Editing an antibody Fv against an HMA domain-containing protein

The target was an HMA domain-containing protein from Blepharisma stoltei, possibly a single domain of it.

Target sequence: MEPGVKEIRIHAQMSCEGCSNSITRILNKVEGVRSVQCSVPNQTVVVVADQAVQPNLLIEKLSTWASASGKQISLIA

Starting antibody Fv: VH: EVQLLESGGGLVQPGGSLRLSCAASGFTFLVLEKMWVRQAPGKGLEWVSGIYILIDLTVYADSVKGRFTISRDNSKNTLYLQMNSLRAEDTAVYYCAYEALSPPPGRQGSIWGQGTMVTVSS VL: DIQMTQSPSTLSASVGDRVTITCRASQSVDRLLAWYQQKPGKAPKLLIYKASNLVSGVPSRFSGSGSGTEFTLTISSLQPDDFATYYCQQQLPKYTFGQGTKVEIK

In silico complex, binder last:
């Protein structure tokens, strides 16, 4: 991993590109997030972010979307 | 510095196949995407296929889906494009390109090869 | 898929002119938009990423703005090296390019 950034992996239920686009838009607005890649087939979101970004902040930012869409989200260790 | 070198282009008849290779060399920052982009003579850029590296997901433009396969061999730092059932409209210069983060973090960079010509004609 | 439409297709300008190129997306891409420059016989060169971030080494006369569906590339004072074709590219799934804007000498 490049110096100054870290990789954060999230399990997120996603049924279509609409889900993945919403997650991408939400997380790209978080200060320090540098890249967001979503896989609908693997139900996985990978975020590259500055070291200061807390993984639980990302879960918090997705919580409104997750509740509204009825989807489960959680950090992957 | 990272360099990309395409190979495998040439003249092929309609219905034929070609495999393009893109060899990467030099220092590589965090690579986010590897892709093929083509440009027909006198025309604009057309994204053909890509691999989203962090999630290992391959994606294709509708115009090539089912005929082209993108793949990679990480041990050789090489990206491939297998092109089957070629048509005249596939005639183009094919570029490989990487999107990557550059130091310092948060800066995006793009690395392109010089392209390889594919001509599909009778 | 997200369609990208550029305007104008061709633009004639003189050295020193302010040049503005517009790119419109068929649905929101937020700020995930890049601008490329291409000269004949050469590979494209990335100028701007995430709508407004200038790539290191690109002259400060280039700037980008916009979010959502409407984006603009501006060259504040056109230089001889800037006569080229410019493409926007959206960077949600299945990257797509606009059809290009050729900037020609008047």

Every effect on binding described here came from a computed interface score on predicted structures, not from an experiment.

The first trial combined H:L30V, H:I55L and H:L101F, and was inferior by the score to the starting design. (H: and L: mark the antibody's heavy and light chains, each numbered sequentially; target residues have no prefix.) H:Leu30 had rested on target Val48, whereas the shorter valine lay against Glu2. H:Phe101 leaned on Arg34, which the leucine had only grazed. H:Leu55 kept the isoleucine's contacts with Gln37, Cys38, Ser39 and Val46 and added Thr44, but neighbouring H:Leu54 lost its packing and backbone hydrogen bond with Gln37. That loss may have outweighed the gains, though no single edit could be blamed. The starting design remained the parent, the best design so far and the basis for the next trial.

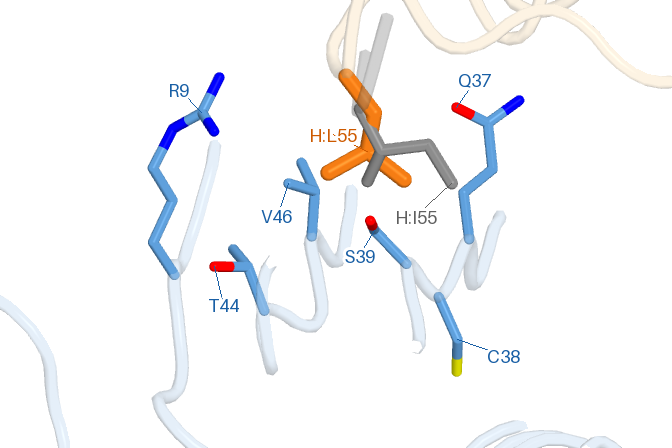
H:I55L is shown with the old side chain in gray, the new one in orange, and target residues including Gln37, Thr44 and Val46 in blue. The close-ups each come from a single predicted structure, whose polar contacts are dashed; some don't hold up in repeat predictions, and the text doesn't count them.

Trial 2 made the single edit H:L57E, which was superior by the score. In the second heavy-chain binding loop, CDR-H2, H:Leu57 had lain against target Pro41. The glutamate instead packed against Ser39 and hydrogen-bonded to it, while H:Ile55 gained a backbone hydrogen bond to Gln37. A carboxylate can accept a hydrogen bond from serine, as a leucine side chain cannot, which probably suited this polar spot. This variant became the parent.

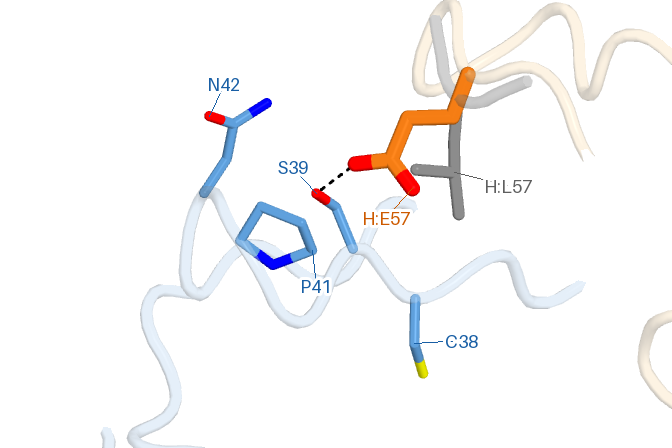
H:L57E is shown beside target Cys38, Ser39, Pro41 and Asn42.

In trial 3, H:I53E, H:E57K and H:P103M together were far inferior by the score. The antibody adopted a different pose, in which H:Lys57 formed a salt bridge with target Glu31 in place of the bond to Ser39. H:Glu53 and H:Met103 lost even the faint contacts their predecessors had made with Gln37 and Glu2. A new salt bridge need not help when it comes with a rearranged interface.

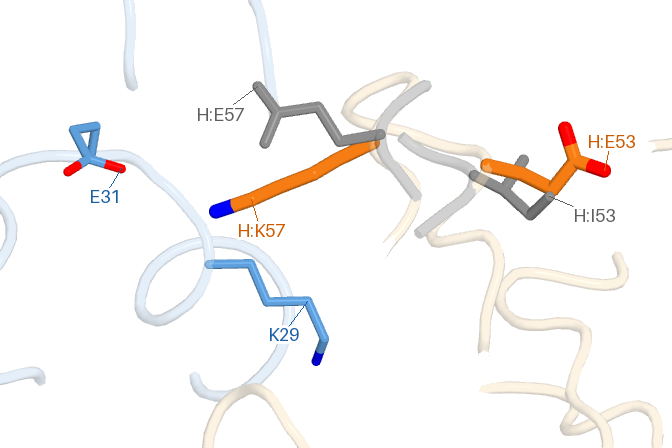
H:E57K and H:I53E are shown with target Lys29 and Glu31, with the old binder laid onto the new pose.

Trial 4 introduced three aromatic residues through H:L30Y, H:I53F and H:I55Y, and the score rated it far inferior to the parent. The antibody could not be placed reliably, so its new contacts were unknown. The original aliphatic side chains had sat on or near the target strands bearing Gln37, Val46 and Val48, where there may have been too little room for the rings.

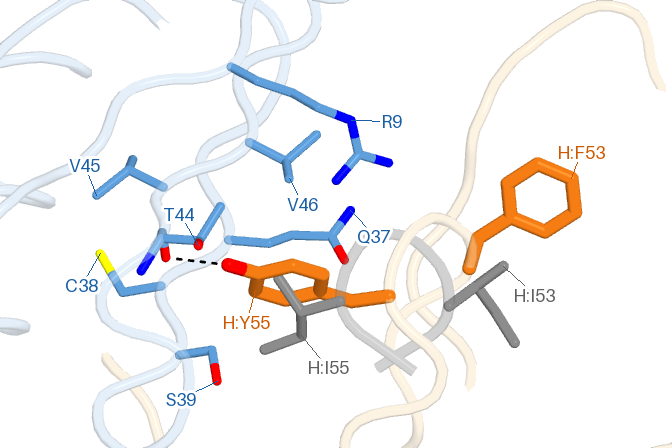
H:I55Y and H:I53F are shown with target residues including Gln37, Ser39 and Val46.

H:I53L, H:P103M and H:P105D made up trial 5, which was far inferior by the score. H:Leu53 brushed Gln37 as the isoleucine had, H:Met103 made fuller contact with Glu2 and reached Val5, and H:Asp105 just reached Arg34. These contacts did not explain the drop. Proline restricts the backbone, so removing two may have made CDR-H3 too flexible.

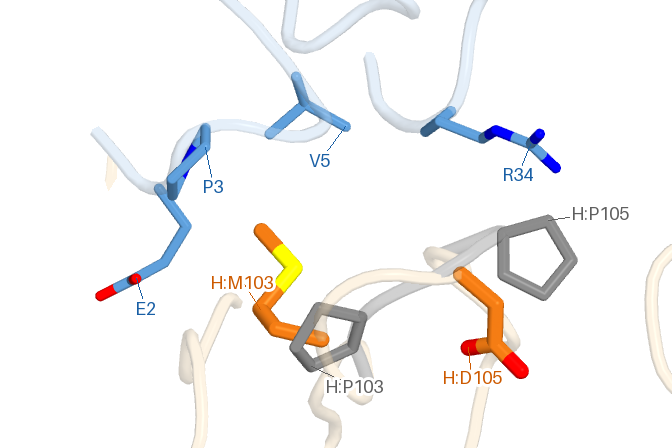
H:P103M and H:P105D are shown near target Glu2, Pro3, Val5 and Arg34.

Trial 6, with H:F29S, H:I55V and H:A100L, came out about level with the parent, which was retained. H:Val55 preserved the isoleucine's packing and its backbone hydrogen bond to Gln37, plausibly because both residues branch at the beta carbon and favor an extended backbone. Before and after editing, position H:29 only grazed Glu2 and H:100 had no lasting contact with the target.

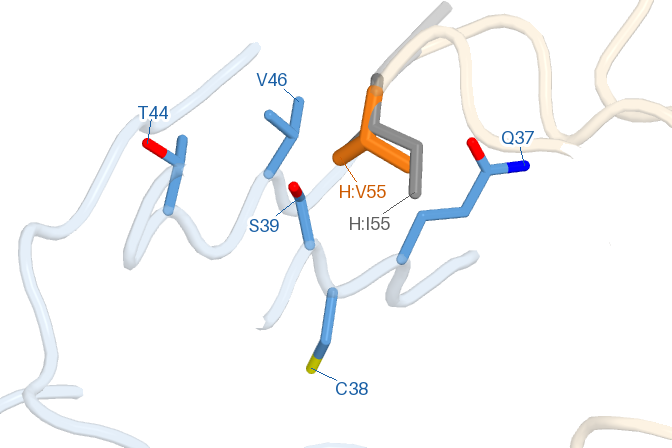
H:I55V is shown against target Gln37, Cys38, Ser39 and Val46.

Trial 7 tested H:I55L alone, and it was inferior by the score. The leucine again reached Thr44, but both it and H:Leu54 lost their backbone hydrogen bonds to Gln37, and H:Leu54 no longer packed against Gln37 or Val48. Leucine matches isoleucine in size but branches one carbon farther out. Shape therefore seemed to matter more than hydrophobicity alone in seating this loop against the target strand.

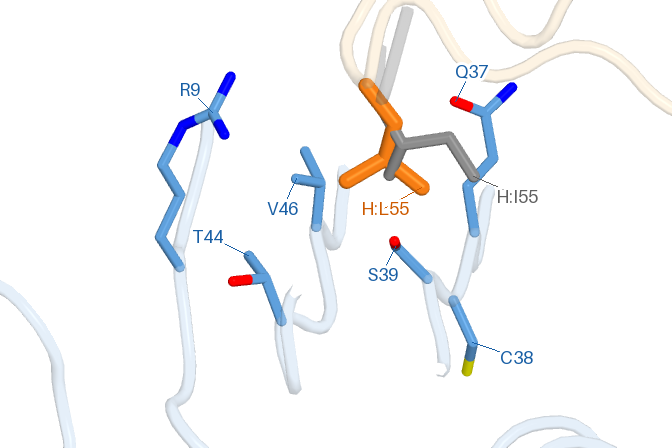
H:I55L is shown with target residues including Gln37, Ser39, Thr44 and Val46.

With H:E57F, trial 8 was inferior to the parent by the score. The ring covered Ser39 and Pro41 but could not replace the glutamate's hydrogen bond, and H:Leu30 and H:Leu54 both came away from Val48. Nonpolar contact appeared to be a poor exchange for the bond to Ser39.

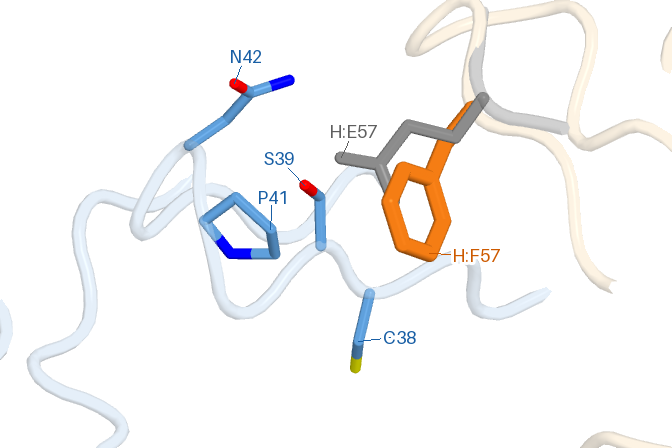
H:E57F is shown beside target Cys38, Ser39, Pro41 and Asn42.

Trial 9 joined the reversion H:E57L to H:P103R and H:P105R, and proved inferior by the score. The restored leucine gave up Ser39 and only skimmed Cys38. H:Arg103 found no stable partner, and H:Arg105 made marginal contact with the like-charged Arg34. Given trial 2, losing the glutamate was a likely contributor, although the arginines' effects could not be separated from it.

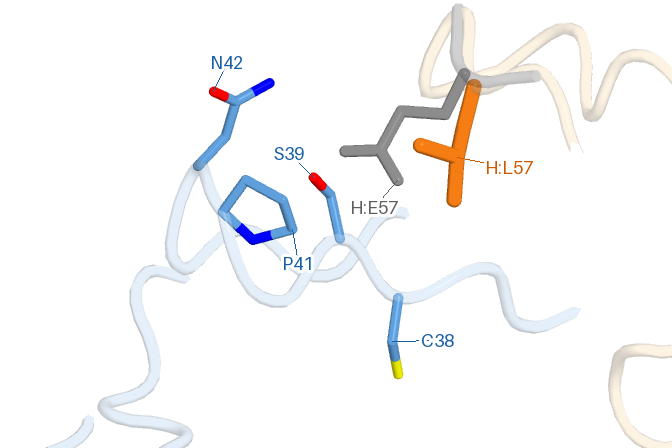
H:E57L is shown with target Cys38, Ser39, Pro41 and Asn42.

The edits in trial 10 were H:L32F, H:L54R and H:I55P, and the result was far inferior by the score. No dependable binding arrangement emerged. Each replaced residue had made a backbone hydrogen bond to Gln37. Proline lacks a backbone amide hydrogen, arginine put a charge where leucine had covered Val46 and Val48, and phenylalanine added bulk where leucine had met Ser35. Any of these could have disrupted the site.

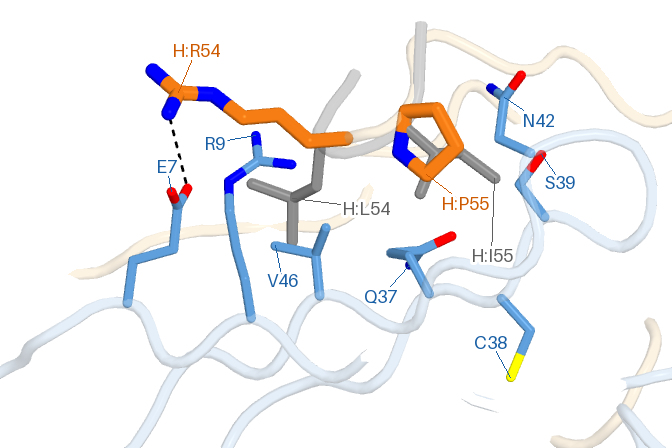
H:L54R and H:I55P are shown with target residues including Arg9, Gln37 and Val46.

Trial 11 changed the light chain with L:L32F and was inferior by the score. Leucine and phenylalanine both rested against Asn28 on a target helix, so the contacts offered no clear reason for the difference.

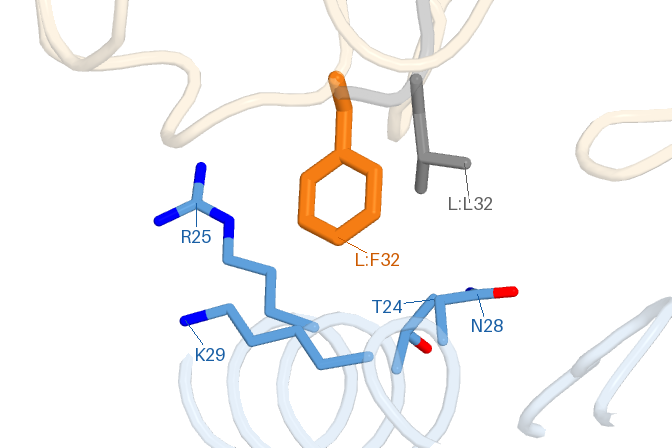
L:L32F is shown beside target Thr24, Arg25, Asn28 and Lys29.

Trial 12 brought together H:Y52K, H:P103R and H:G106R, a combination that was superior by the score. H:Gly106 had scarcely reached Arg34, whereas the arginine extended over Gly4 and Val5 and formed a salt bridge with Asp50, despite lying near Arg34's positive charge. H:Lys52 touched Gln37 less than the tyrosine had, and H:Arg103, like the proline, only brushed Glu2. The added reach at H:106 was the most visible change, but its contribution was not isolated. All three edits passed into the new parent.

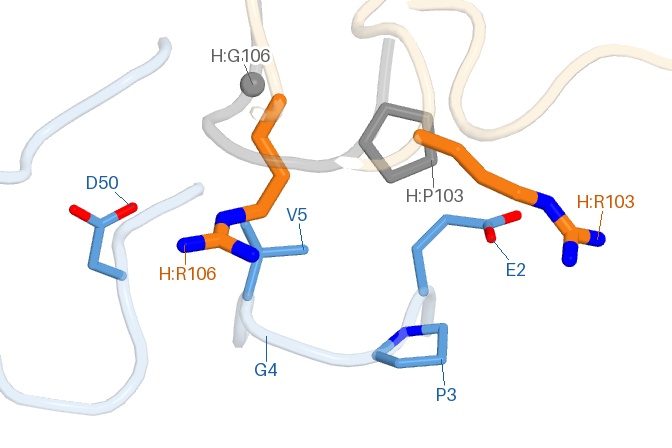
H:G106R and H:P103R are shown with target residues including Glu2, Gly4, Val5 and Asp50.

In trial 13, H:L54I, L:D30N and L:K50P gave a design far inferior by the score. The pose shifted, and H:Ile54 left Gln37 and Val48 for Arg9, Asn42 and Thr44, while staying on Val46. L:Asn30 lost the aspartate's contact with Arg25, and L:Pro50 could not reproduce the lysine's hydrogen bonds to the backbone of Val33 and Arg34. Disturbing both chains' footholds at once may explain the large effect.

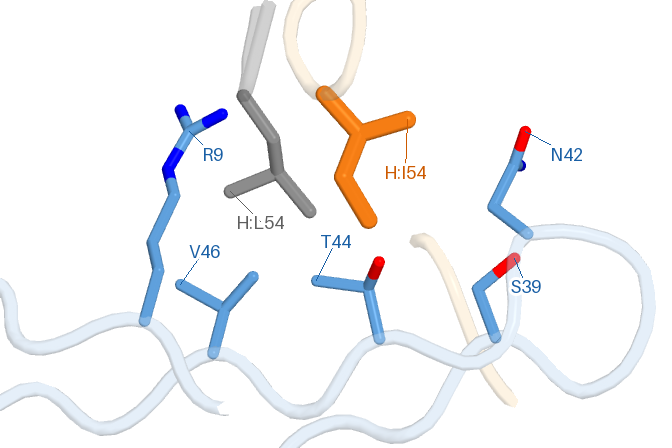
H:L54I is shown with target Arg9, Asn42, Thr44 and Val46, with the old binder laid onto the new pose.

Trial 14 carried H:F29Y, H:R106M and L:L92R and left the score about unchanged, so the parent stayed. H:Tyr29 added hydrogen bonds to the backbone of Glu2 and Pro3. H:Met106 still covered Gly4 and Val5 but lacked the salt bridge to Asp50, and L:Arg92 kept Asn21 while losing the leucine's contacts with Thr24 and Arg25. Gains and losses may have cancelled, or packing at H:106 may have mattered more than charge.

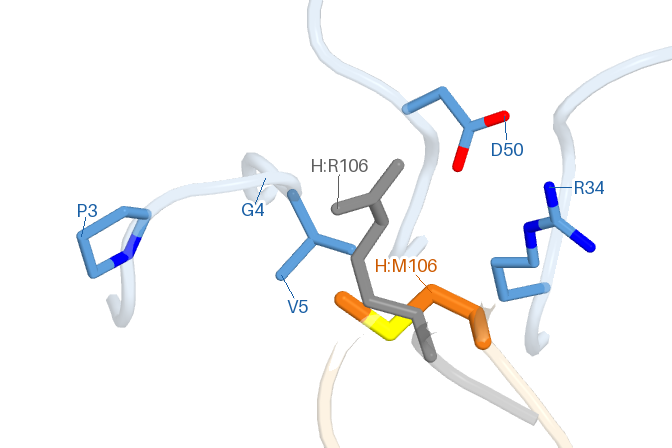
H:R106M is shown among target Pro3, Gly4, Val5, Arg34 and Asp50.

H:L32V, the only edit in trial 15, was roughly equal to the parent by the score and was not kept. Valine lost the leucine's packing against Ser35 but retained the backbone hydrogen bond to Gln37, suggesting that the main chain supplied the more important contact. CDR-H3 also adjusted, leaving Gly4 and Val5 while gaining backbone hydrogen bonds to Arg34, so compensation was possible too.

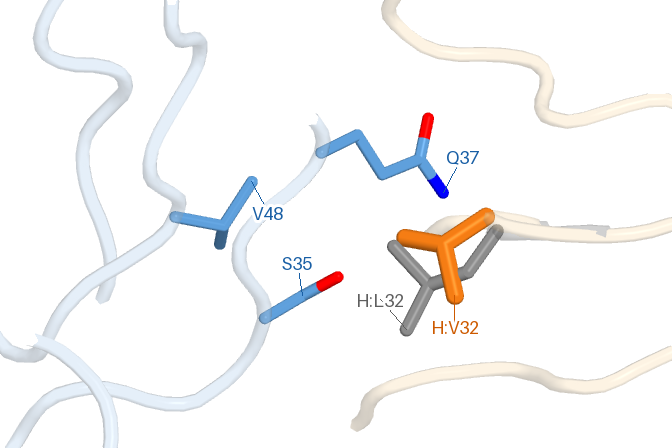
H:L32V is shown near target Ser35, Gln37 and Val48.

By the score, H:E57H in trial 16 was far inferior. The glutamate's packing and hydrogen bond with Ser39 disappeared, and histidine made no persistent contact in their place. Polarity alone was apparently insufficient; the position seemed to favor glutamate's particular reach, flexibility or charge.

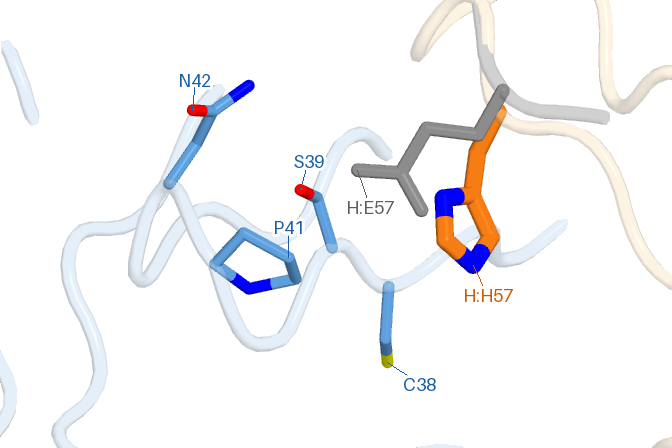
H:E57H is shown with target Cys38, Ser39, Pro41 and Asn42.

Trial 17 combined H:E33I, H:I55V and L:P93N and was superior to the parent by the score. L:Pro93 had rested against Glu17 and Asn21, whereas asparagine, whose amide can donate to a carboxylate, hydrogen-bonded to Glu17. H:Ile33 lightly touched Gln37, replacing a charged residue with no steady target partner, and H:Val55 again preserved the isoleucine's contacts. Nearby, H:Lys52 gained a hydrogen bond to the Cys38 backbone and H:Ile53 a backbone hydrogen bond to Gln37. The benefit could have come from either chain, and all three edits were carried forward.

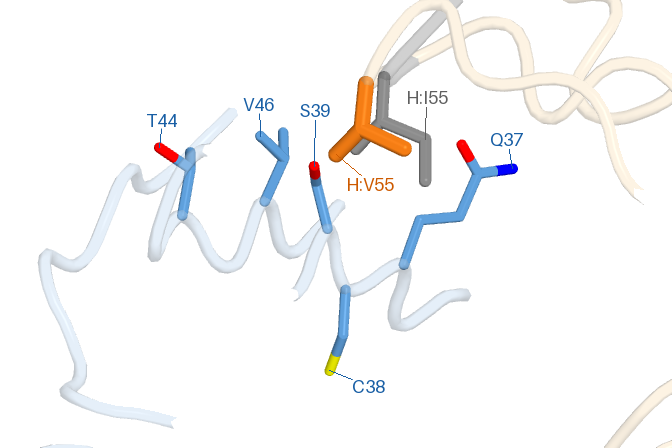
H:I55V is shown against target Gln37, Cys38, Ser39, Thr44 and Val46.

Trial 18 applied H:L54K, L:S28R and L:L32H, and the score placed it far inferior to the parent. The prediction yielded no trustworthy pose. In the parent, H:Leu54 had covered Val46 and Val48, L:Ser28 had grazed Arg25, and L:Leu32 had lain against Asn28. Putting positive charges against valines and beside an arginine was plausibly unfavorable, but the cause remained uncertain.

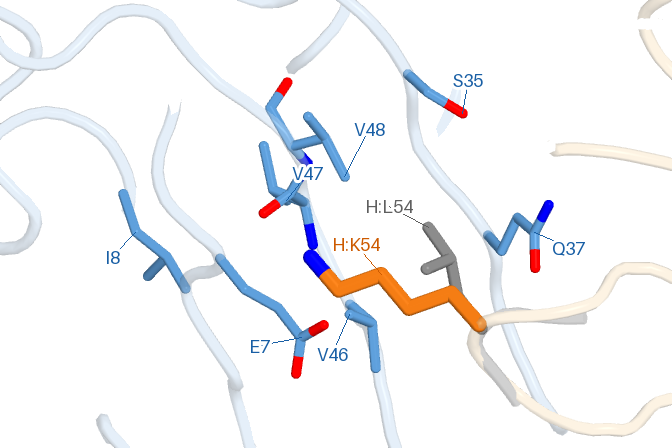
H:L54K is shown with target residues including Gln37, Val46 and Val48, with the variant laid onto the parent's pose.

The best design overall came from trial 17 and carried H:E33I, H:Y52K, H:I55V, H:L57E, H:P103R, H:G106R and L:P93N. It was far superior to the start by the score, and its interface was predicted with confidence.

Final sequence: VH: EVQLLESGGGLVQPGGSLRLSCAASGFTFLVLIKMWVRQAPGKGLEWVSGIKILVDETVYADSVKGRFTISRDNSKNTLYLQMNSLRAEDTAVYYCAYEALSRPPRRQGSIWGQGTMVTVSS VL: DIQMTQSPSTLSASVGDRVTITCRASQSVDRLLAWYQQKPGKAPKLLIYKASNLVSGVPSRFSGSGSGTEFTLTISSLQPDDFATYYCQQQLNKYTFGQGTKVEIK

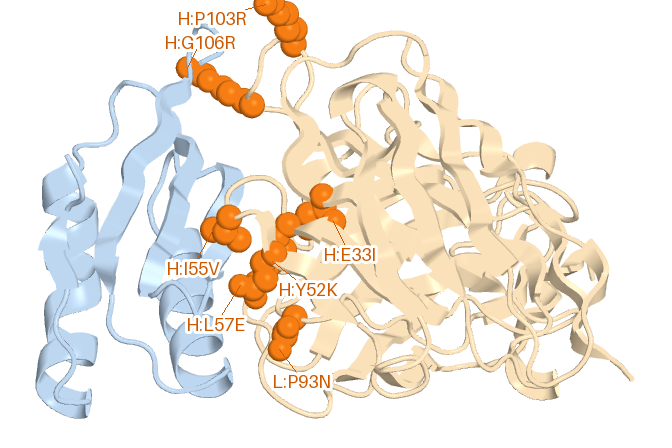
The whole final complex is shown with the target in pale blue, the binder in pale orange, and side chains that differ from the start as orange spheres.

The predictions favored a binder that held its backbone against target Gln37, through hydrogen bonds from H:32 and H:53 to H:55, while aliphatic side chains at H:30, H:54 and H:55 covered Val46 and Val48. Isoleucine or valine suited H:55 better than leucine, and H:32 accepted leucine or valine. Leucine was the safest choice at H:54, although its replacements were only tested alongside other edits. The clearest preference was for glutamate at H:57, bonded to Ser39, over leucine, phenylalanine or histidine.

Around this core, with less certain individual contributions, the favored design paired H:Arg103 with Glu2 and H:Arg106 with Asp50, and offered H:Lys52 and L:Lys50 to the target backbone. It met the target helix with leucines at L:32 and L:92 and a hydrogen-bonding asparagine at L:93. The predictions disfavored phenylalanine at L:32, along with combinations that put aromatic rings, charges or proline into H:53 to H:55 or removed the prolines at H:103 and H:105 together.